# Designing a minibinder against a bacterial nucleotidyltransferase

The target is a bacterial nucleotidyltransferase: MSNDIRWQQRFFNYQKALKQLKAGVDLSAQRELSLLEKQGIIQAFEYTHELAWKTMKDFLDYKGSTEQIYGSKDATRQAFLMGLIAHGEDWMRMILSRNLTSHTYDEKTVEEIVNEVLGNYSFRFEELEQKLSTLLKEESL

The starting binder: MSSSASSEFFREVLAALLASSNVVSSEDAEEYVATLRTQMALIEAMLEDAKNDADRPDIAEDVEAAKARSERRGRRVAKMIEKKARNQ

The two are predicted to dock like this:
């Protein structure tokens, strides 16, 4: 039995994944990305999003949520209702983007998703990181 | 130039990308494989932490799944680039 806080353990890994994604975002602000760099962005997005929603689930469980969370959509909805995230429509669009990247090699769709990651989703991930960092500090009191 | 037991996956992906030089430069191919290595190192660190938590087997399962997904994506990217190179 552990009093260790599961959402905080996963949050540290989320921060590491986000740092890797942000390096790709920073590069894109300097020059056009290559084909492989765009694939790297998608890969970093997939991993960062998985850690994001699982961290949200762990946090909601920690706070005693009685709603069952069966996946990323449930976690996202409940996190929005509790005020852990804003821009719920952007977060729901991430789920669609994630599923599309798993099942398609359509270059147009890949390009659109990369643009959404670089111009939108990365900011949502940063907002969540900042929110959870604040909550982490409150727990250390 | 020594190889390790875990390096065969990375060599496989790199070789496929280097064979497609009309689509991707060797520098881009090597940087992509380095990105895969960095991500796998992060996953392996999480797996090490999960092994030390006997009360959390679901974490170890999640990390193993993430590792498998990362490998599948690397191979899919290599195949996509090979296909693109043949269609040039």
């Amino acid at each position: 039995m552990s009093n260790d806080i599961r959402w905080q353990q996963r949050f540290f890994n989320y921060q590491k994944a986000l740092k890797q994604l942000k390096a790709g975002v920073d590069l894109s602000a300097q020059r056009e990305l290559s084909l492989l760099e765009k694939q790297g962005i998608i890969q970093a997005f997939e991993y960062t999003h998985e850690l994001a929603w699982k961290t949200m689930k762990d946090f909601l469980d920690y706070k005693g949520s009685t709603e069952q969370i069966y996946g990323s959509k449930d976690a996202t909805r409940q996190a929005f209702l509790m005020g852990l995230i804003a821009h719920g429509e952007d977060w729901m669009r991430m789920i669609l983007s994630r599923n599309l990247t798993s099942h398609t090699y359509d270059e147009k769709t890949v390009e659109e998703i990369v643009n959404e990651v670089l111009g939108n989703y990365s900011f949502r991930f940063e907002e969540l990181e900042q929110k959870l960092s604040t909550l982490l500090k409150e727990e250390s009191l | 130039m020594s190889s390790s037991a875990s390096s065969e996956f990375f060599r496989e992906v790199l070789a496929a990308l280097l064979a497609s030089s009309n689509v991707v430069s060797s520098e881009d191919a090597e940087e992509y494989v380095a990105t895969l290595r960095t991500q796998m190192a992060l996953i392996e660190a999480m797996l090490e932490d999960a092994k030390n938590d006997a009360d959390r087997p679901d974490i170890a399962e999640d990390v193993e799944a993430a590792k498998a997904r990362s490998e599948r994506r690397g191979r899919r990217v290599a195949k996509m680039i090979e296909k693109k190179a043949r269609n040039q």

All structures here are models, and every effect on binding is a computed estimate that no experiment has checked.

## Binder helices and the patch around target Leu36

Q: What happens when the binder's Asp55 is mutated to Glu?

A: Predicted affinity falls sharply relative to the parent sequence, meaning the best design so far. Asp55, in helix 3, has no steady target contact, yet the mutant cannot be placed reliably on the target. The contacts don't explain why.

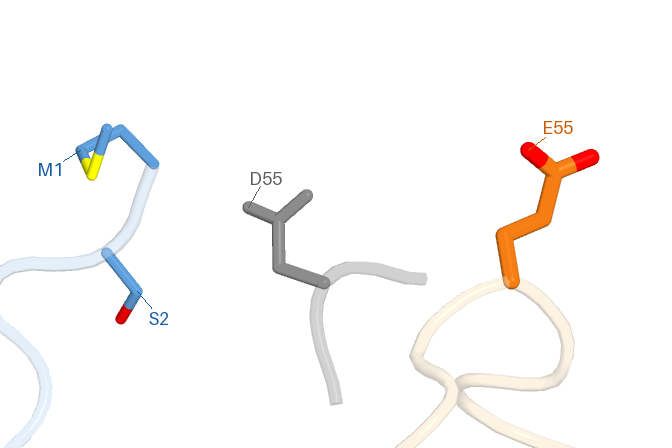
Asp55 to Glu, overlaid on the parent's pose, with the old side chain gray, the new one orange, and target Met1 and Ser2 blue. The close-ups each come from a single predicted structure, whose polar contacts are dashed; the text follows the consensus of the predictions, so the two can differ.

Q: What about Tyr32 to Asp, in binder helix 2?

A: The calculation strongly disfavors it. Tyr32 lies against target Leu36 and Gln39 and hydrogen-bonds to target Gln43, whereas the mutant has no dependable binding mode. A short, charged Asp probably offers neither the ring's packing surface nor its reach.

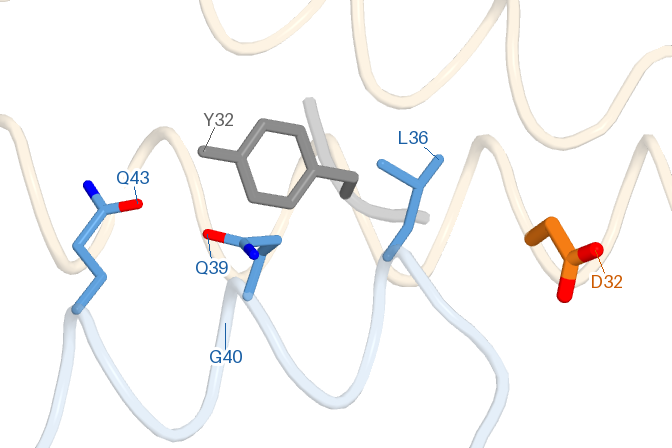
Tyr32 to Asp on the parent's pose, with target Leu36, Gln39 and Gln43.

Q: How does Asp28 to Phe, in the same helix, fare?

A: This mutant is predicted to bind much more weakly, and its placement is uncertain. Asp28 sits near the like-charged target Glu37 but also hydrogen-bonds to target Ser34. Phe cannot make that bond, which may matter more than relieving the repulsion.

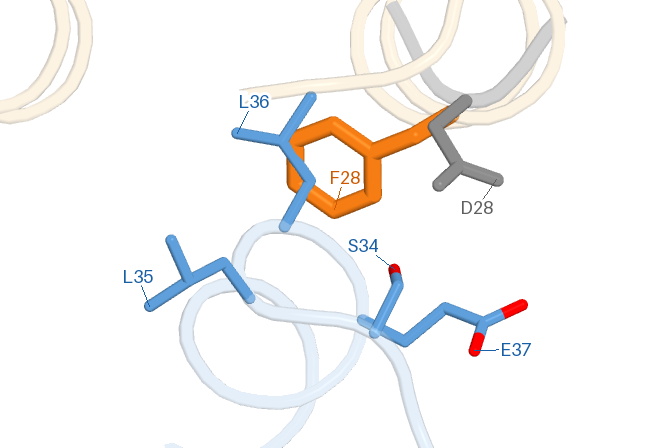
Asp28 to Phe on the parent's pose, with target Ser34 through Glu37.

Q: What if the binder takes both Leu17 to Phe and Leu36 to Thr?

A: Predicted affinity decreases steeply, and no clear pose emerges. In the parent sequence, Leu17 of helix 1 rests on target Leu36, while the binder's own Leu36, in helix 2, only grazes target Gln43. Phe could crowd its neighbors, or the β-branched Thr could weaken its helix, but the effects cannot be separated.

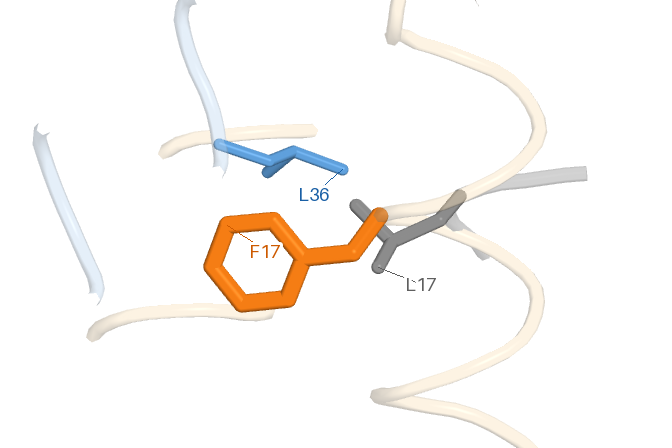
Leu17 to Phe on the parent's pose, with target Leu36.

## Around target Tyr47 and Arg6

Q: What does Met46 to His do in binder helix 2?

A: Predicted affinity rises, and this mutant becomes the parent sequence. Where Met packs against target Tyr47, His hydrogen-bonds to it and leans on target Asn13. A polar ring plausibly suits these partly polar neighbors. Elsewhere, binder Ile59 meets target Arg6 and binder Ala66 meets target Tyr47. Binder Asp28 is no longer close to target Glu37, and binder Leu42 loses touch with target Ala17.

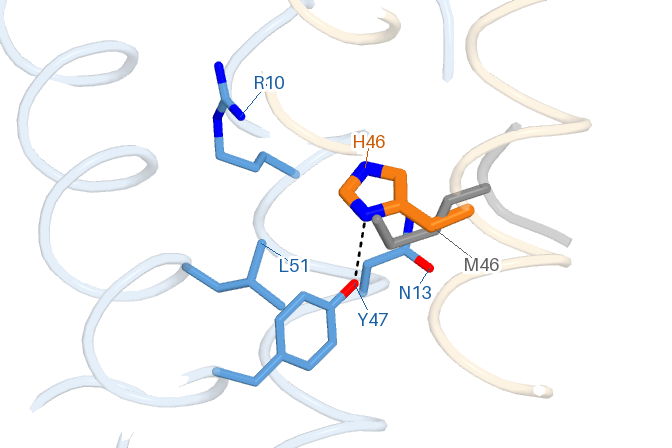
Met46 to His, with target Arg10, Asn13, Tyr47 and Leu51.

Q: How do the binder mutations Phe10 to Leu and Asp58 to Met work together?

A: The pair is computed to be highly favorable, and both are carried forward. Position 10, in helix 1, has no steady target contact before or after. Position 58, in helix 3, trades a salt bridge with target Arg6 for packing against it, and binder Asp55 takes up a salt bridge with that arginine. Binder Arg56 also leaves target Arg6, presumably easing repulsion.

In helix 2, Leu42 gains contact with target Ala17 and Tyr47, while His46 loses its hydrogen bond to that tyrosine. Arginine has a hydrocarbon stem as well as a charged tip, so Met plus Asp may complement it well, although neither mutation can be credited alone.

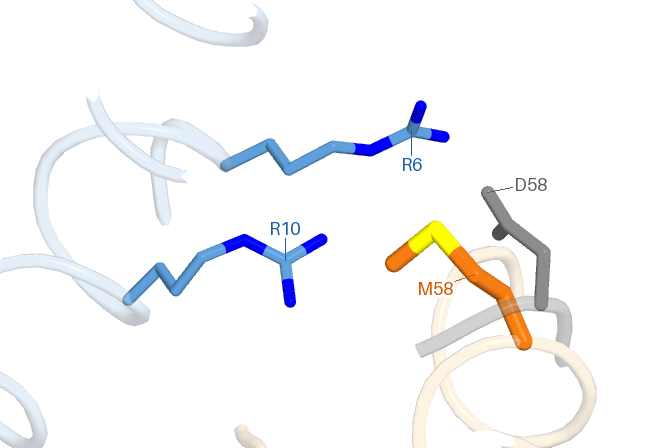
Asp58 to Met, with target Arg6 and Arg10.

## Along binder helix 3

Q: What is the effect of Val77 to Thr in the binder?

A: The mutant is predicted to bind far more weakly. Val77 nestles against target Gln39, and with Thr the complex becomes poorly defined. The two side chains are similar in shape, so replacing a methyl with a hydroxyl may spoil a contact that needs a nonpolar surface.

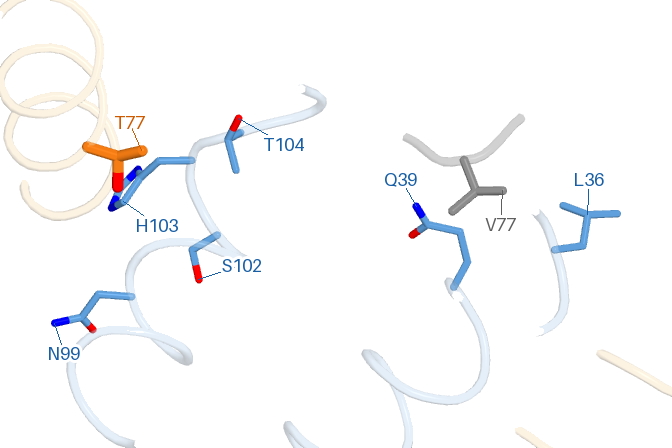
Val77 to Thr on the parent's pose, with target residues including Leu36, Gln39 and Ser102.

Q: And the binder's Met58 to Glu?

A: Predicted affinity falls a long way. Met58 lies along target Arg6, and although Glu could in principle pair with that arginine, the mutant finds no reliable pose. With binder Asp55 already supplying a negative charge, packing may be more useful here than another acid.

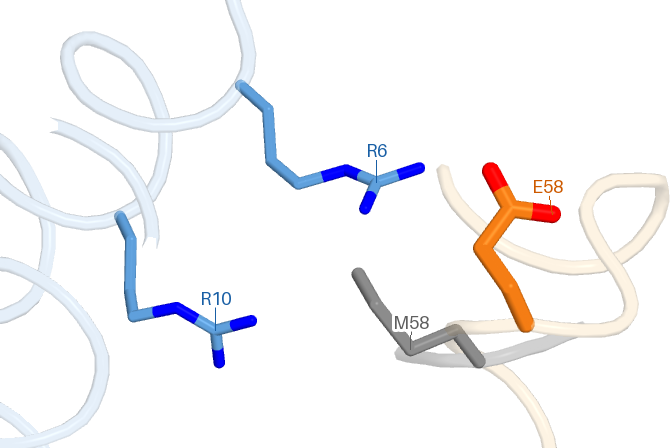
Met58 to Glu on the parent's pose, with target Arg6 and Arg10.

Q: What follows from changing binder Arg73 to Ser?

A: The mutation is computed to be very unfavorable. Arg73 forms a salt bridge with target Glu46, hydrogen-bonds to target Gln39 and the backbone of target Thr101, and runs across target Ile42, Gln43 and Glu46. Ser is probably too short to sustain this network, and the mutant's position is unresolved.

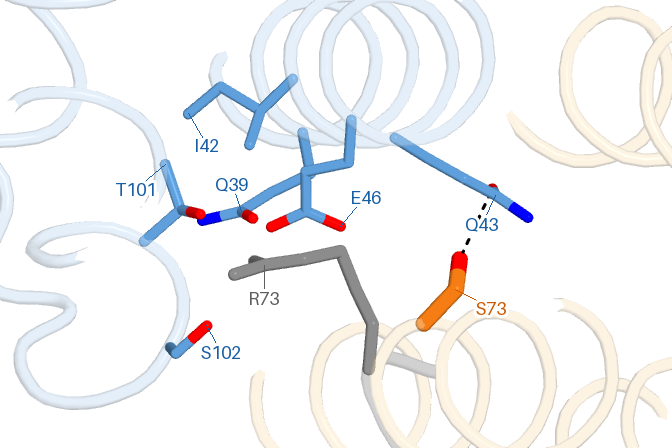
Arg73 to Ser, with target Gln39, Ile42, Gln43, Glu46 and Thr101.

## Binder helices 2 and 3 across the target surface

Q: How does the binder respond to Leu36 to Trp in helix 2?

A: Predicted affinity decreases greatly. Trp, like Leu, only brushes target Gln43, but other contacts shift. Binder His46 gains packing and a hydrogen bond with target Tyr47, and binder Met58 reaches target Arg10. Meanwhile, binder Tyr32 loses target Gln39, and binder Leu42 loses target Ala17 and Tyr47. The bulky ring seems to disturb more useful packing than it creates.

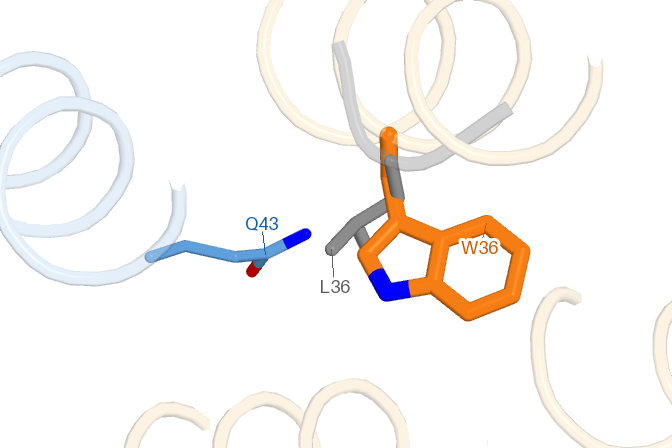
Binder Leu36 to Trp, with target Gln43.

Q: What about Leu42 to Met combined with Arg73 to Glu in the binder?

A: The calculation heavily disfavors the combination and yields no trustworthy complex. Leu42 in the parent sequence touches target Lys16, Ala17 and Tyr47, while Arg73 pairs with target Glu46. Putting Glu opposite Glu is a likely problem, though Met42 may contribute too.

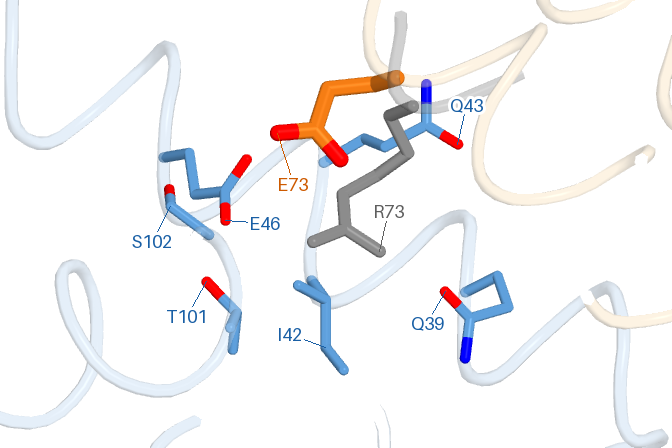
Arg73 to Glu, with target Gln39, Gln43, Glu46 and Thr101.

Q: Where does Thr38 to Ile, in binder helix 2, lead?

A: Predicted affinity drops steeply, leaving the pose in doubt. Thr38 sits against target Gln20. The larger, wholly nonpolar Ile may fit that polar neighbor poorly, but this contact hardly explains so large an effect.

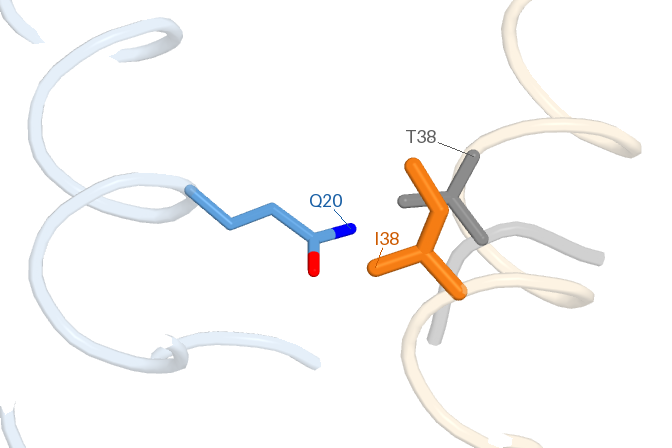
Thr38 to Ile, with target Gln20.

Q: How does binder Arg73 to Gln compare with the parent sequence?

A: It is predicted to bind much more weakly, with no settled placement. Gln can donate hydrogen bonds, but it is shorter than Arg and cannot form the salt bridge to target Glu46. Together with the Ser and Glu mutants, this suggests the position needs reach and positive charge.

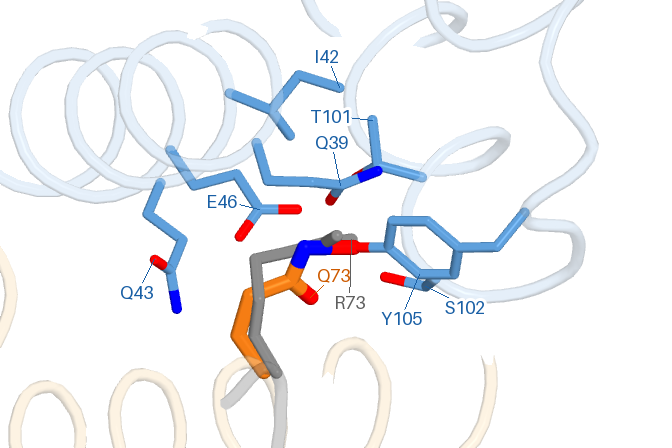
Arg73 to Gln, with target Gln39, Glu46, Thr101 and Tyr105.

Q: What does Ile43 to Glu do in binder helix 2?

A: It is strongly disfavored by the calculation. Ile43 presses against the ring of target Tyr47, and the mutant has no convincing pose. Burying a carboxylate there would probably strip it of water without supplying a partner charge.

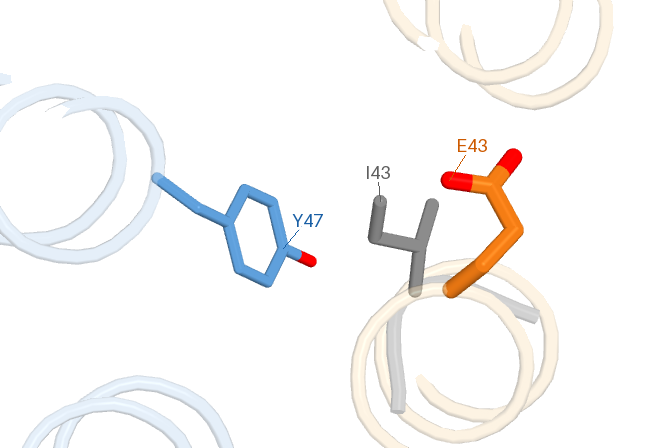
Ile43 to Glu on the parent's pose, with target Tyr47.

Q: And Ala29 to Gly, in the same helix?

A: Predicted affinity falls sharply, and the binding mode becomes unclear. Ala29 makes only glancing contact with target Leu36, so the cause may lie within the binder, since glycine's flexibility tends to destabilize helices.

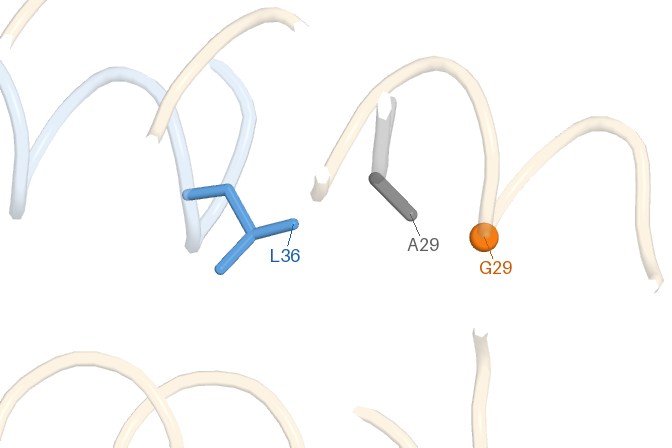
Ala29 to Gly on the parent's pose, with target Leu36.

## The target's loops

Q: What happens with Arg76 to Tyr in binder helix 3?

A: The mutant is predicted to bind more tightly and becomes the parent sequence. Arg76 packs against target Tyr105 and hydrogen-bonds to it and to the backbone of target Ser102. Tyr keeps only the packing. However, binder Arg73 now also touches target Tyr105, binder His46 reaches target Arg10, and the backbone of binder Thr35 hydrogen-bonds to target Gln20. Aromatic packing and these adjustments apparently outweigh the lost bonds.

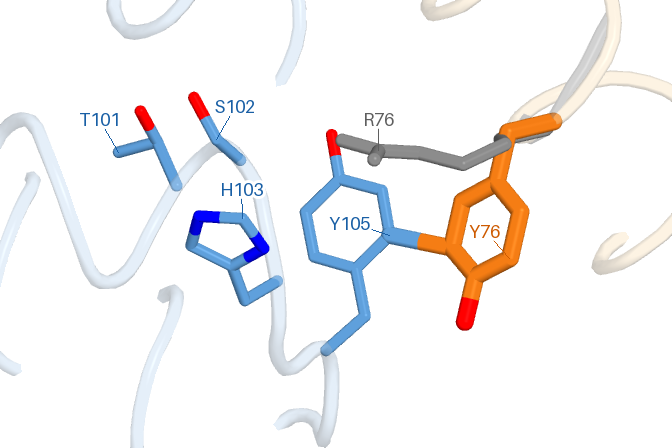
Arg76 to Tyr, with target Thr101, Ser102, His103 and Tyr105.

Q: What if Gly74 to Ser accompanies Tyr76 to Arg in that helix?

A: The pair is computed to be very unfavorable, with no reliable placement. Tyr76 rests on target Tyr105, while Gly74 scarcely reaches target Gln43. The previous parent sequence holds a defined pose with Arg76 and differs from this mutant only at position 74. That points to Ser74 as the reason the pose is lost, perhaps for lack of room.

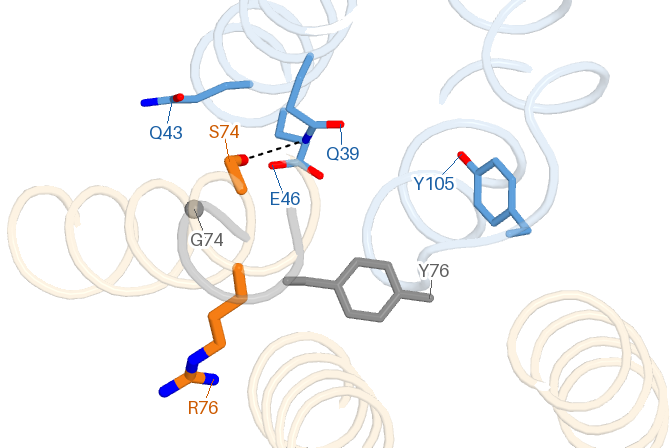
Gly74 to Ser and Tyr76 to Arg, with target Gln39, Gln43, Glu46 and Tyr105.

Q: How does Lys51 to Met fare, in the loop between binder helices 2 and 3?

A: Predicted affinity decreases by a wide margin, and the modeled complex is unreliable. Lys51 lies against target Asn3 and Asp4. Its positive charge may suit that polar, acidic loop better than neutral Met does, although no salt bridge is modeled.

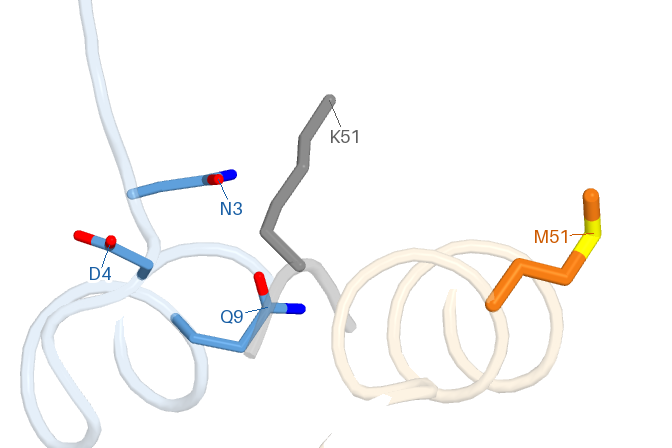
Lys51 to Met on the parent's pose, with target Asn3, Asp4 and Gln9.

## The whole interface

The best design carries Phe10 to Leu, Met46 to His, Asp58 to Met and Arg76 to Tyr, and is predicted to bind far more tightly than the starting binder.

Its sequence: MSSSASSEFLREVLAALLASSNVVSSEDAEEYVATLRTQMALIEAHLEDAKNDADRPMIAEDVEAAKARSERRGRYVAKMIEKKARNQ

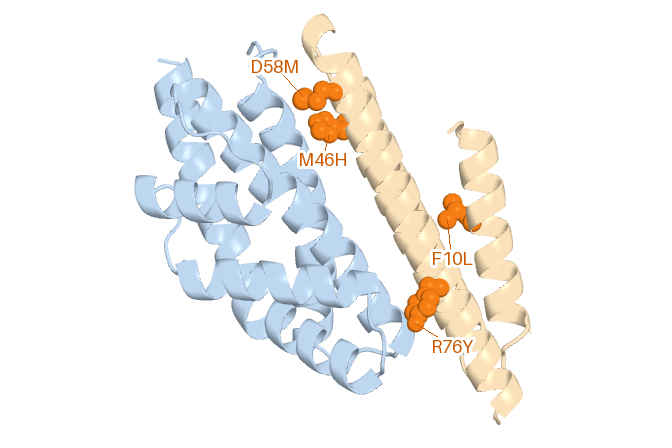
The final complex, with the target pale blue, the binder pale orange, and side chains that differ from the start as orange spheres.

What does this target want from a binder? At the center, the predictions favor a long, positive side chain at binder position 73, where Arg links target Gln39, Glu46 and Thr101. Around it they favor aromatic or nonpolar packing: binder Tyr32 on target Leu36 and Gln39, with a hydrogen bond to target Gln43, along with Ile43 on target Tyr47, Tyr76 on target Tyr105 and Val77 on target Gln39.

Toward the target's N-terminus, the favored binder has a polar His46 beside target Arg10 and Asn13, and Lys51 beside target Asn3 and Asp4. Binder Met58 packs along target Arg6, while binder Asp55 pairs with its charge.

The predictions argue against acids at binder positions 32, 43 and 58, and against shortening or neutralizing Arg73. They also disfavor the nonpolar replacements tried at Asp28, Thr38 and Lys51. Even binder positions with little target contact deserve care, as both Gly at 29 and Trp at 36 carry large predicted costs.